Substitutions in a nanobody against a tetratricopeptide repeat protein

The target is a tetratricopeptide repeat protein from the PVC group: MTPAELKQSALKDARPPAGLGEAALALWYLKKGDWDKSHAIAQDLHDAHGAWIHGLLHLIEGDLSNARYWFAEAGRPPVKPAQAEALWDEIATVVLA

The starting nanobody, numbered sequentially along its chain: QVQLVESGGGLVQPGGSLRLSCAASGFLLNWFRMSWVRQAPGEGFEWVSSIRGEGITEDGDSAKGRFTTSRDDAKNTLYLQMSNLQPEDTGVYYCATTGRPTLDRDGGSWGQGTQVTVSS

Folding the sequences together gives this model.
């Protein structure tokens, strides 16, 4: 599945595609507009991908200090809120590779 | 830092139209479920409509066929286009988000509201 297919699924489908890994599932719910479910999935991940998604979640909700913390935990550079769409695409590319 | 500011209300005749705006600051509203709710004096809150980050809208029974919810991501602004307004649509209209405590802190998830009055 490509990042574009994941995004299209979140825009069109009522339920996530079967067989998504947890990180891809978190990204799907986030694009769907279900921040809370995305956050619940991401916080249960204990790896760099989970931390990266966690940073994105706080970036879009406006908790910038928490976003910076999680980007650092992921080993990734901080980004500005205006870059949130591009960051989602970047994370999806890495997670689905 | 999180703020929602409603505007665009006013006095309109029955059958008229209004467009309400909700300017958001401190967060990216297009990533959240955003809702319009309304309250007539002395009544409880009534859910009017919602929109999600993918642009899918859901309408409450009173809004179906008459109101359209949309947003402009570049302006971080939510809209409610209301048409064929009737006296029972009179009330204070609020935009709201559900979610994180930082978005739901003391009065921060809802704005002050904008008054809509439908009267001949």
């Amino acid at each position: 599945m490509t990042p574009a297919e994941l995004k299209q699924s979140a825009l069109k489908d009522a339920r996530p595609p079967a067989g998504l890994g947890e990180a891809a599932l978190a990204l799907w719910y986030l694009k769907k507009g279900d921040w809370d479910k995305s956050h619940a999935i991401a916080q249960d991940l204990h790896d760099a991908h989970g931390a990266w998604i966690h940073g994105l979640l706080h970036l879009i909700e406006g908790d910038l200090s928490n976003a910076r913390y999680w980007f650092a935990e992921a080993g990734r550079p901080p980004v500005k809120p205006a870059q949130a769409e591009a960051l989602w695409d970047e994370i999806a590319t890495v997670v689905l590779a | 830092q999180v703020q929602l500011v409603e505007s665009g209300g006013g006095l309109v005749q029955p059958g008229g139209s209004l467009r309400l705006s909700c300017a958001a600051s401190g967060f990216l509203l297009n990533w959240f479920r955003m809702s319009w709710v309304r309250q007539a004096p002395g009544e409880g809150f009534e859910w009017v409509s919602s929109i999600r980050g993918e642009g899918i809208t859901e309408d409450g029974d009173s809004a179906k066929g008459r109101f359209t919810t949309s947003r402009d991501d570049a302006k971080n602004t939510l809209y409610l286009q209301m048409s064929n307004l009737q006296p029972e649509d009179t009330g204070v209209y609020y935009c709201a988000t559900t979610g994180r405590p930082t978005l739901d802190r003391d009065g921060g998830s809802w704005g002050q509201g904008t008054q809509v009055t439908v009267s001949s």

All structures and binding outcomes here come from computer prediction, and none has been measured.

1. What do G26A in CDR1 and G99P and L103I in CDR3 do together? They give a predicted loss against the starting design, which remains the incumbent. Binder G26 grazes target E61 and G62, G99 grazes target D36, and L103 has no lasting contact. The mutant cannot be placed confidently. Replacing two glycines may restrict the loops, but no single substitution can be blamed.

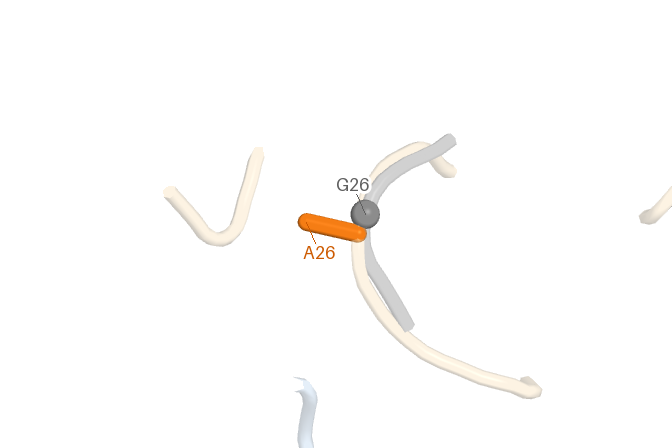
G26A, with no target residue near enough to draw; close-ups show old side chains in gray, new ones in orange and target residues in blue. Dashes in these pictures mark polar contacts in a single prediction; some don't hold up in repeat predictions, and the text doesn't count them.

2. How does G99D fare alone? It is a predicted loss, with no reliable binding position. The substitution puts a carboxylate where glycine skims target D36, so charge repulsion is plausible, as is a need for glycine's flexibility.

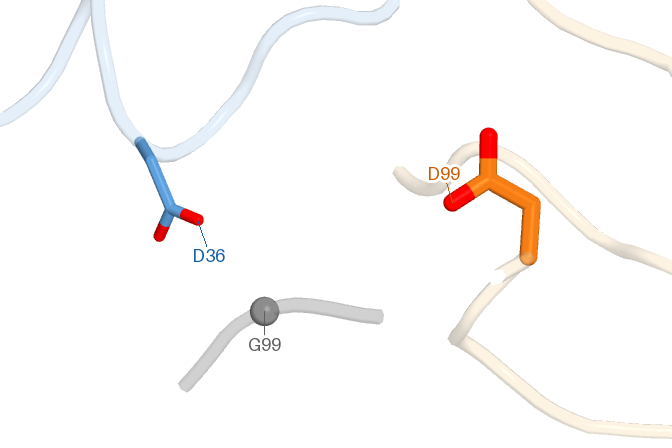
G99D and target D36, overlaid on the incumbent's pose.

3. What comes of F27L, L28F and T102S? The result is a predicted loss. In the incumbent, F27 rests against target E61, which T102 only brushes. L28 lies against target I60 and P81 and forms a backbone-to-backbone hydrogen bond with I60. The mutant's placement is uncertain, perhaps because exchanging the two hydrophobic shapes spoils CDR1's fit.

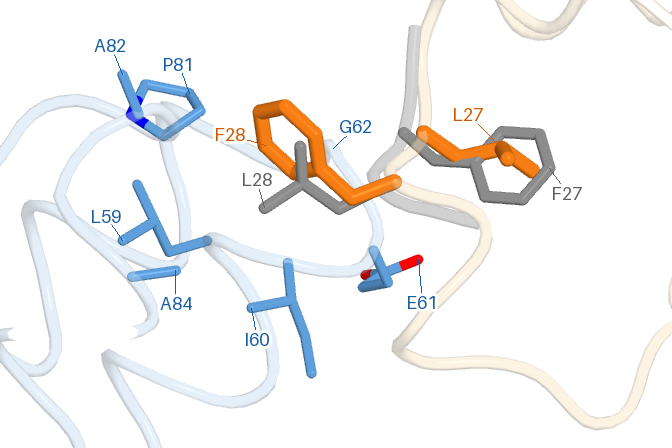
F27L and L28F near target I60, E61 and P81, overlaid on the incumbent's pose.

4. And F27I with E54D and T102S? These bring a predicted loss, with no dependable model of the complex. Isoleucine removes the ring lying on target E61, while aspartate shortens the CDR2 side chain that reaches target L11. Either could matter, as could the smaller residue at binder 102.

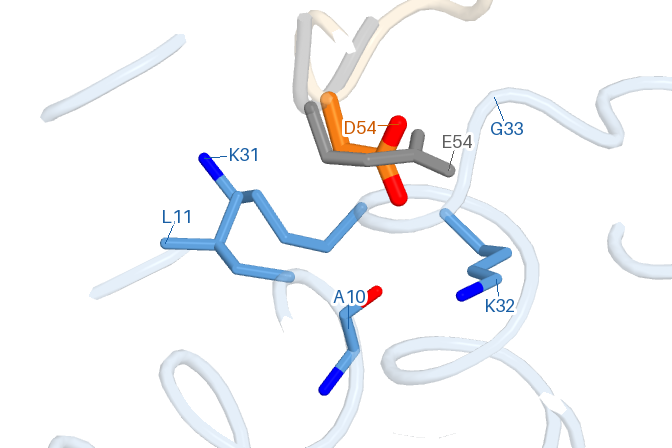
E54D near target L11, K31 and K32, overlaid on the incumbent's pose.

5. What happens with F27Y, F32S and R100H? A predicted loss follows. Binder F27 meets target E61, F32 sits against target W35, I60 and E61, and R100 touches W35 and forms a salt bridge with E61. The mutant finds no convincing position. Serine gives up a broad nonpolar surface and histidine a dependable positive charge, though their effects cannot be separated.

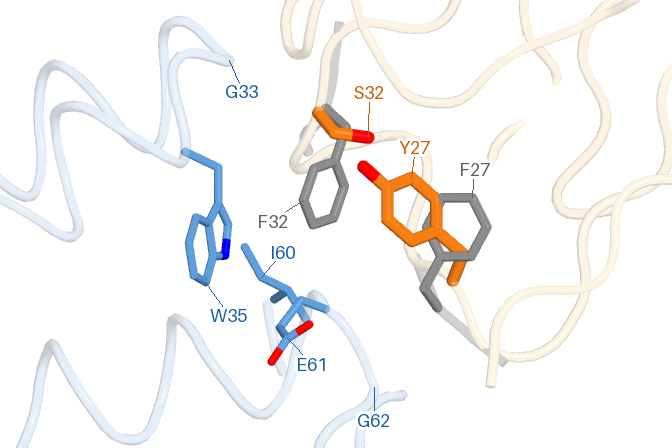
F27Y and F32S near target W35, I60 and E61, overlaid on the incumbent's pose.

6. What does F32I do by itself? It produces a predicted loss and an uncertain complex. Isoleucine is still hydrophobic, which suggests that the patch formed by target W35, I60 and E61 needs the reach and flat face of an aromatic ring.

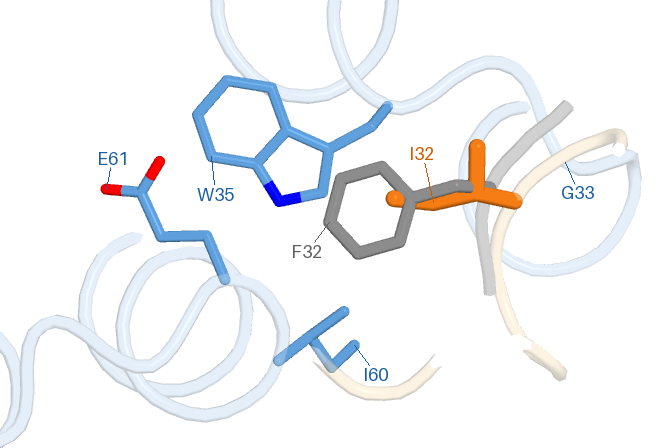
F32I beside target W35, I60 and E61.

7. How does G26N compare? It registers a predicted loss, and the nanobody is no longer confidently placed. The glycine makes only glancing contact with target E61 and G62, too little to explain the result.

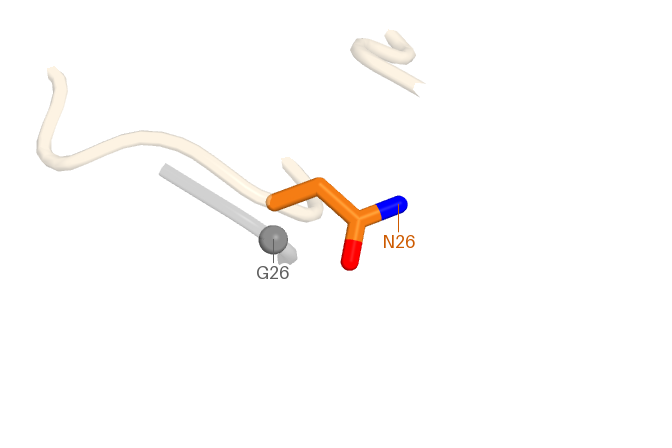
G26N, with no target residue in drawing range.

8. What is the effect of L29F in CDR1? It gives a predicted gain and becomes the incumbent. Neither leucine nor phenylalanine touches the target consistently. Elsewhere, binder R33 acquires a backbone-to-backbone hydrogen bond with target G33, while E54 leaves target L11. The larger side chain may act indirectly by adjusting the loop's shape.

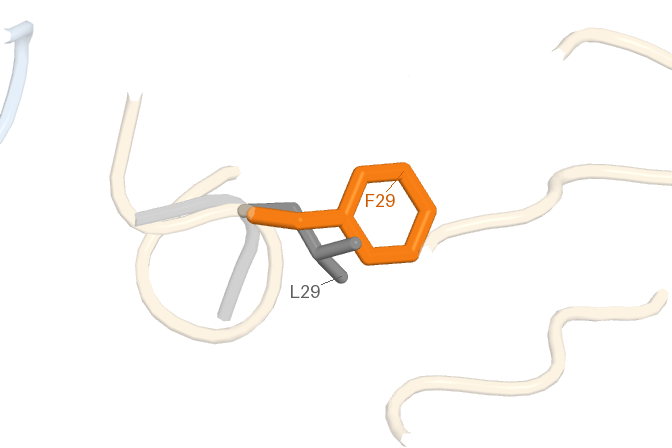
L29F, with no target residue close enough to show.

9. What about W31L, R52W and R100F? This mutant is a large predicted loss, with no trustworthy placement. Binder W31 spans target L30, K31, I60, A84, E85 and W88, a surface leucine is unlikely to cover. R52 lies against target K32 and hydrogen-bonds to the backbone of target L11, while R100 no longer holds a contact in this incumbent. Shrinking W31 is a likely cause, but it is not tested alone.

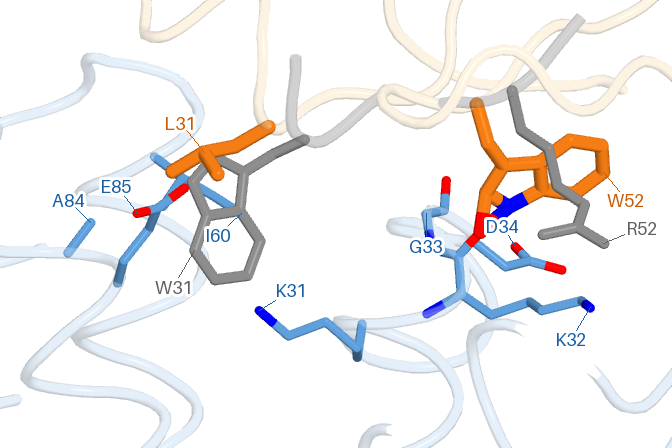
W31L and R52W near target K31, K32, I60, A84 and E85.

10. Where does R52K alone lead? It leads to a large predicted loss and an unreliable complex. Lysine keeps the positive charge near target K32 but lacks the flat guanidinium group of arginine, so it may fit less well there or miss the bond to target L11.

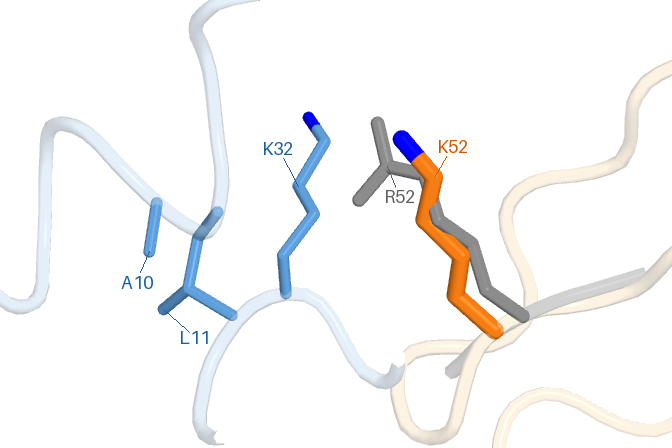
R52K beside target A10, L11 and K32.

11. How does T98I in CDR3 perform? The outcome is a large predicted loss. Threonine only skims target D36, and the mutant has no clear binding position. That faint contact does not account for so big a change.

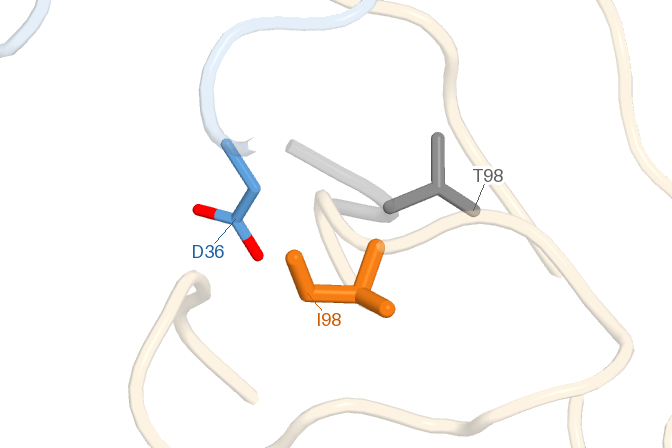
T98I and target D36, overlaid on the incumbent's pose.

12. What does L28D do? It causes a large predicted loss, leaving the placement unresolved. Leucine holds target I60 through both nonpolar contact and a backbone hydrogen bond. Aspartate could in principle keep the bond, but burying a charge against isoleucine is probably costly.

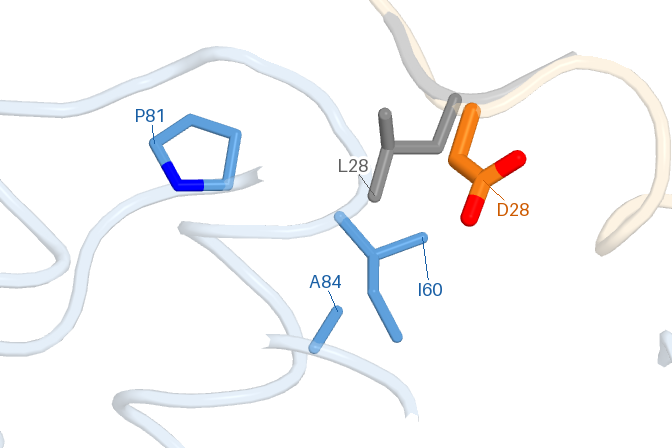
L28D near target I60, P81 and A84, overlaid on the incumbent's pose.

13. What follows from G26H? A predicted gain makes this mutant the incumbent. Histidine brushes target E61 and G62 just as glycine does, and the new contact is elsewhere, a hydrogen bond from the backbone of binder G108 to target D36. Position 26 evidently has room for a side chain, though the contacts do not reveal why histidine and asparagine differ.

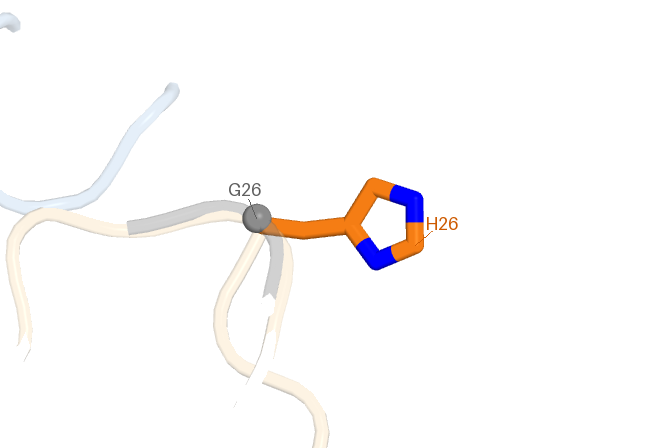
G26H, with no target residue near enough to appear.

14. How do F27W, G107Y and G108Q fare together? They amount to a large predicted loss, with no credible placement. The ring against target E61 grows, and side chains appear on two CDR3 glycines: G107, which grazes target D36, and G108, whose backbone bonds to it. Crowding at either site could be responsible.

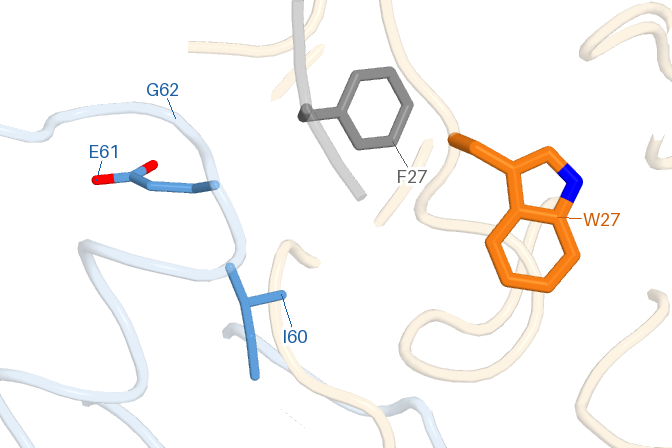
F27W near target I60, E61 and G62, overlaid on the incumbent's pose.

15. What about P101G in CDR3? It yields a predicted gain and is carried forward. Neither residue keeps a contact with the target, so the interface offers no direct explanation. Removing proline's ring may let the loop relax.

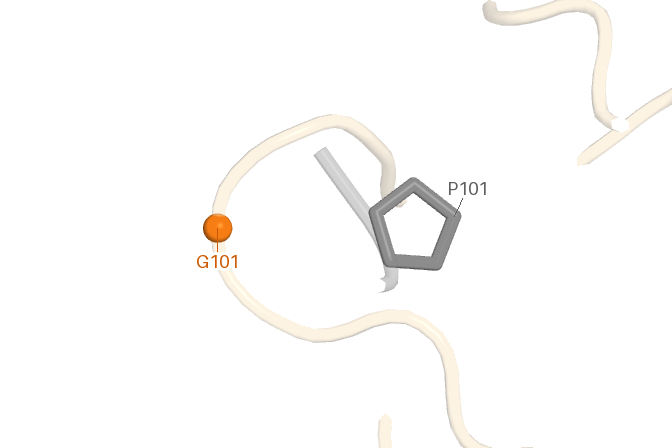
P101G, with the earlier binder overlaid on the new pose and no target residue in range.

16. What do R52Y, T98I and R105L do as a set? They deliver a predicted gain, and all three enter the incumbent. Tyrosine keeps the contact with target K32 but drops the hydrogen bonds that arginine makes, at this stage, to the target backbone at K31 and K32. A neutral ring may suit that lysine, although tryptophan is part of a loss in mutant 9. Binder 98 loses its light touch on target D36, and 105 has no steady contact either way. T98I alone is a large predicted loss in mutant 11, so its effect appears to depend on the surrounding sequence.

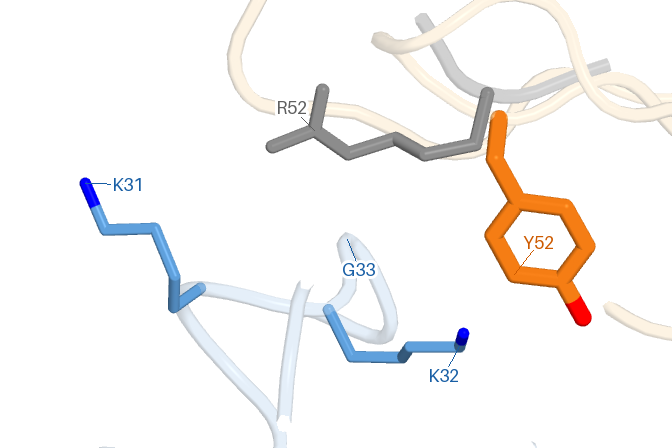
R52Y beside target K31, K32 and G33.

17. What comes of H26E, F32Y and D106E? The three give a predicted gain and are kept. Tyrosine preserves the ring's contacts with target W35, I60 and E61 and adds a hydrogen bond to W35. Glutamate 26 still only brushes target E61 and G62, and binder 106 remains without a stable contact. The added bond is a plausible reason, but F32Y is not tested separately.

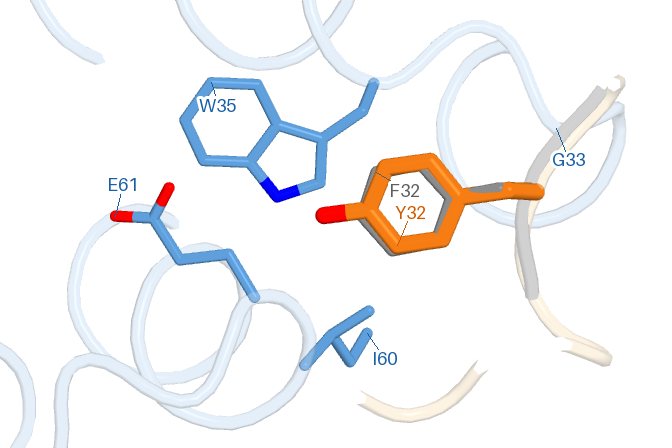
F32Y beside target W35, I60 and E61.

Mutant 17 is the best design overall, a large predicted gain over the start, with a confidently modelled interface: QVQLVESGGGLVQPGGSLRLSCAASEFLFNWYRMSWVRQAPGEGFEWVSSIYGEGITEDGDSAKGRFTTSRDDAKNTLYLQMSNLQPEDTGVYYCATIGRGTLDLEGGSWGQGTQVTVSS

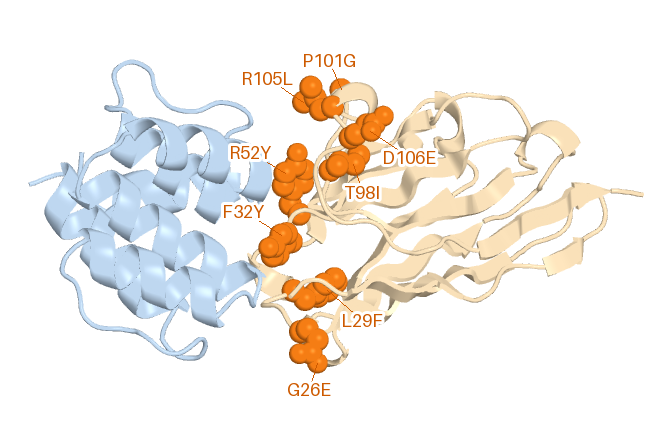
The whole final complex, with the target in pale blue, the binder in pale orange and side chains that differ from the start as orange spheres.

The predictions favor a binder whose CDR1 carries the interface with hydrophobic and aromatic side chains. Binder F27 rests on target E61, L28 on I60 and P81, and W31 across the patch from L30 to W88 described in mutant 9. Position 32 suits an aromatic ring against target W35, I60 and E61, with tyrosine adding a hydrogen bond. In CDR2, Y52 lies against target K32 and E54 again meets target L11.

Backbone hydrogen bonds secure this arrangement: binder Q1 to target G62, V2 to E61, L28 to I60, R33 to G33 and G108 to D36. Binder R33 also forms a salt bridge with target D34. Away from the contacts, the predictions favor F29 and G101, probably for their effects on loop shape.

They disfavor aspartate at binder 28 or 99, isoleucine at 32, lysine at 52 and asparagine at 26. Replacing F27, W31 or the glycines at 107 and 108 also looks risky, though those predicted losses all involve several substitutions at once.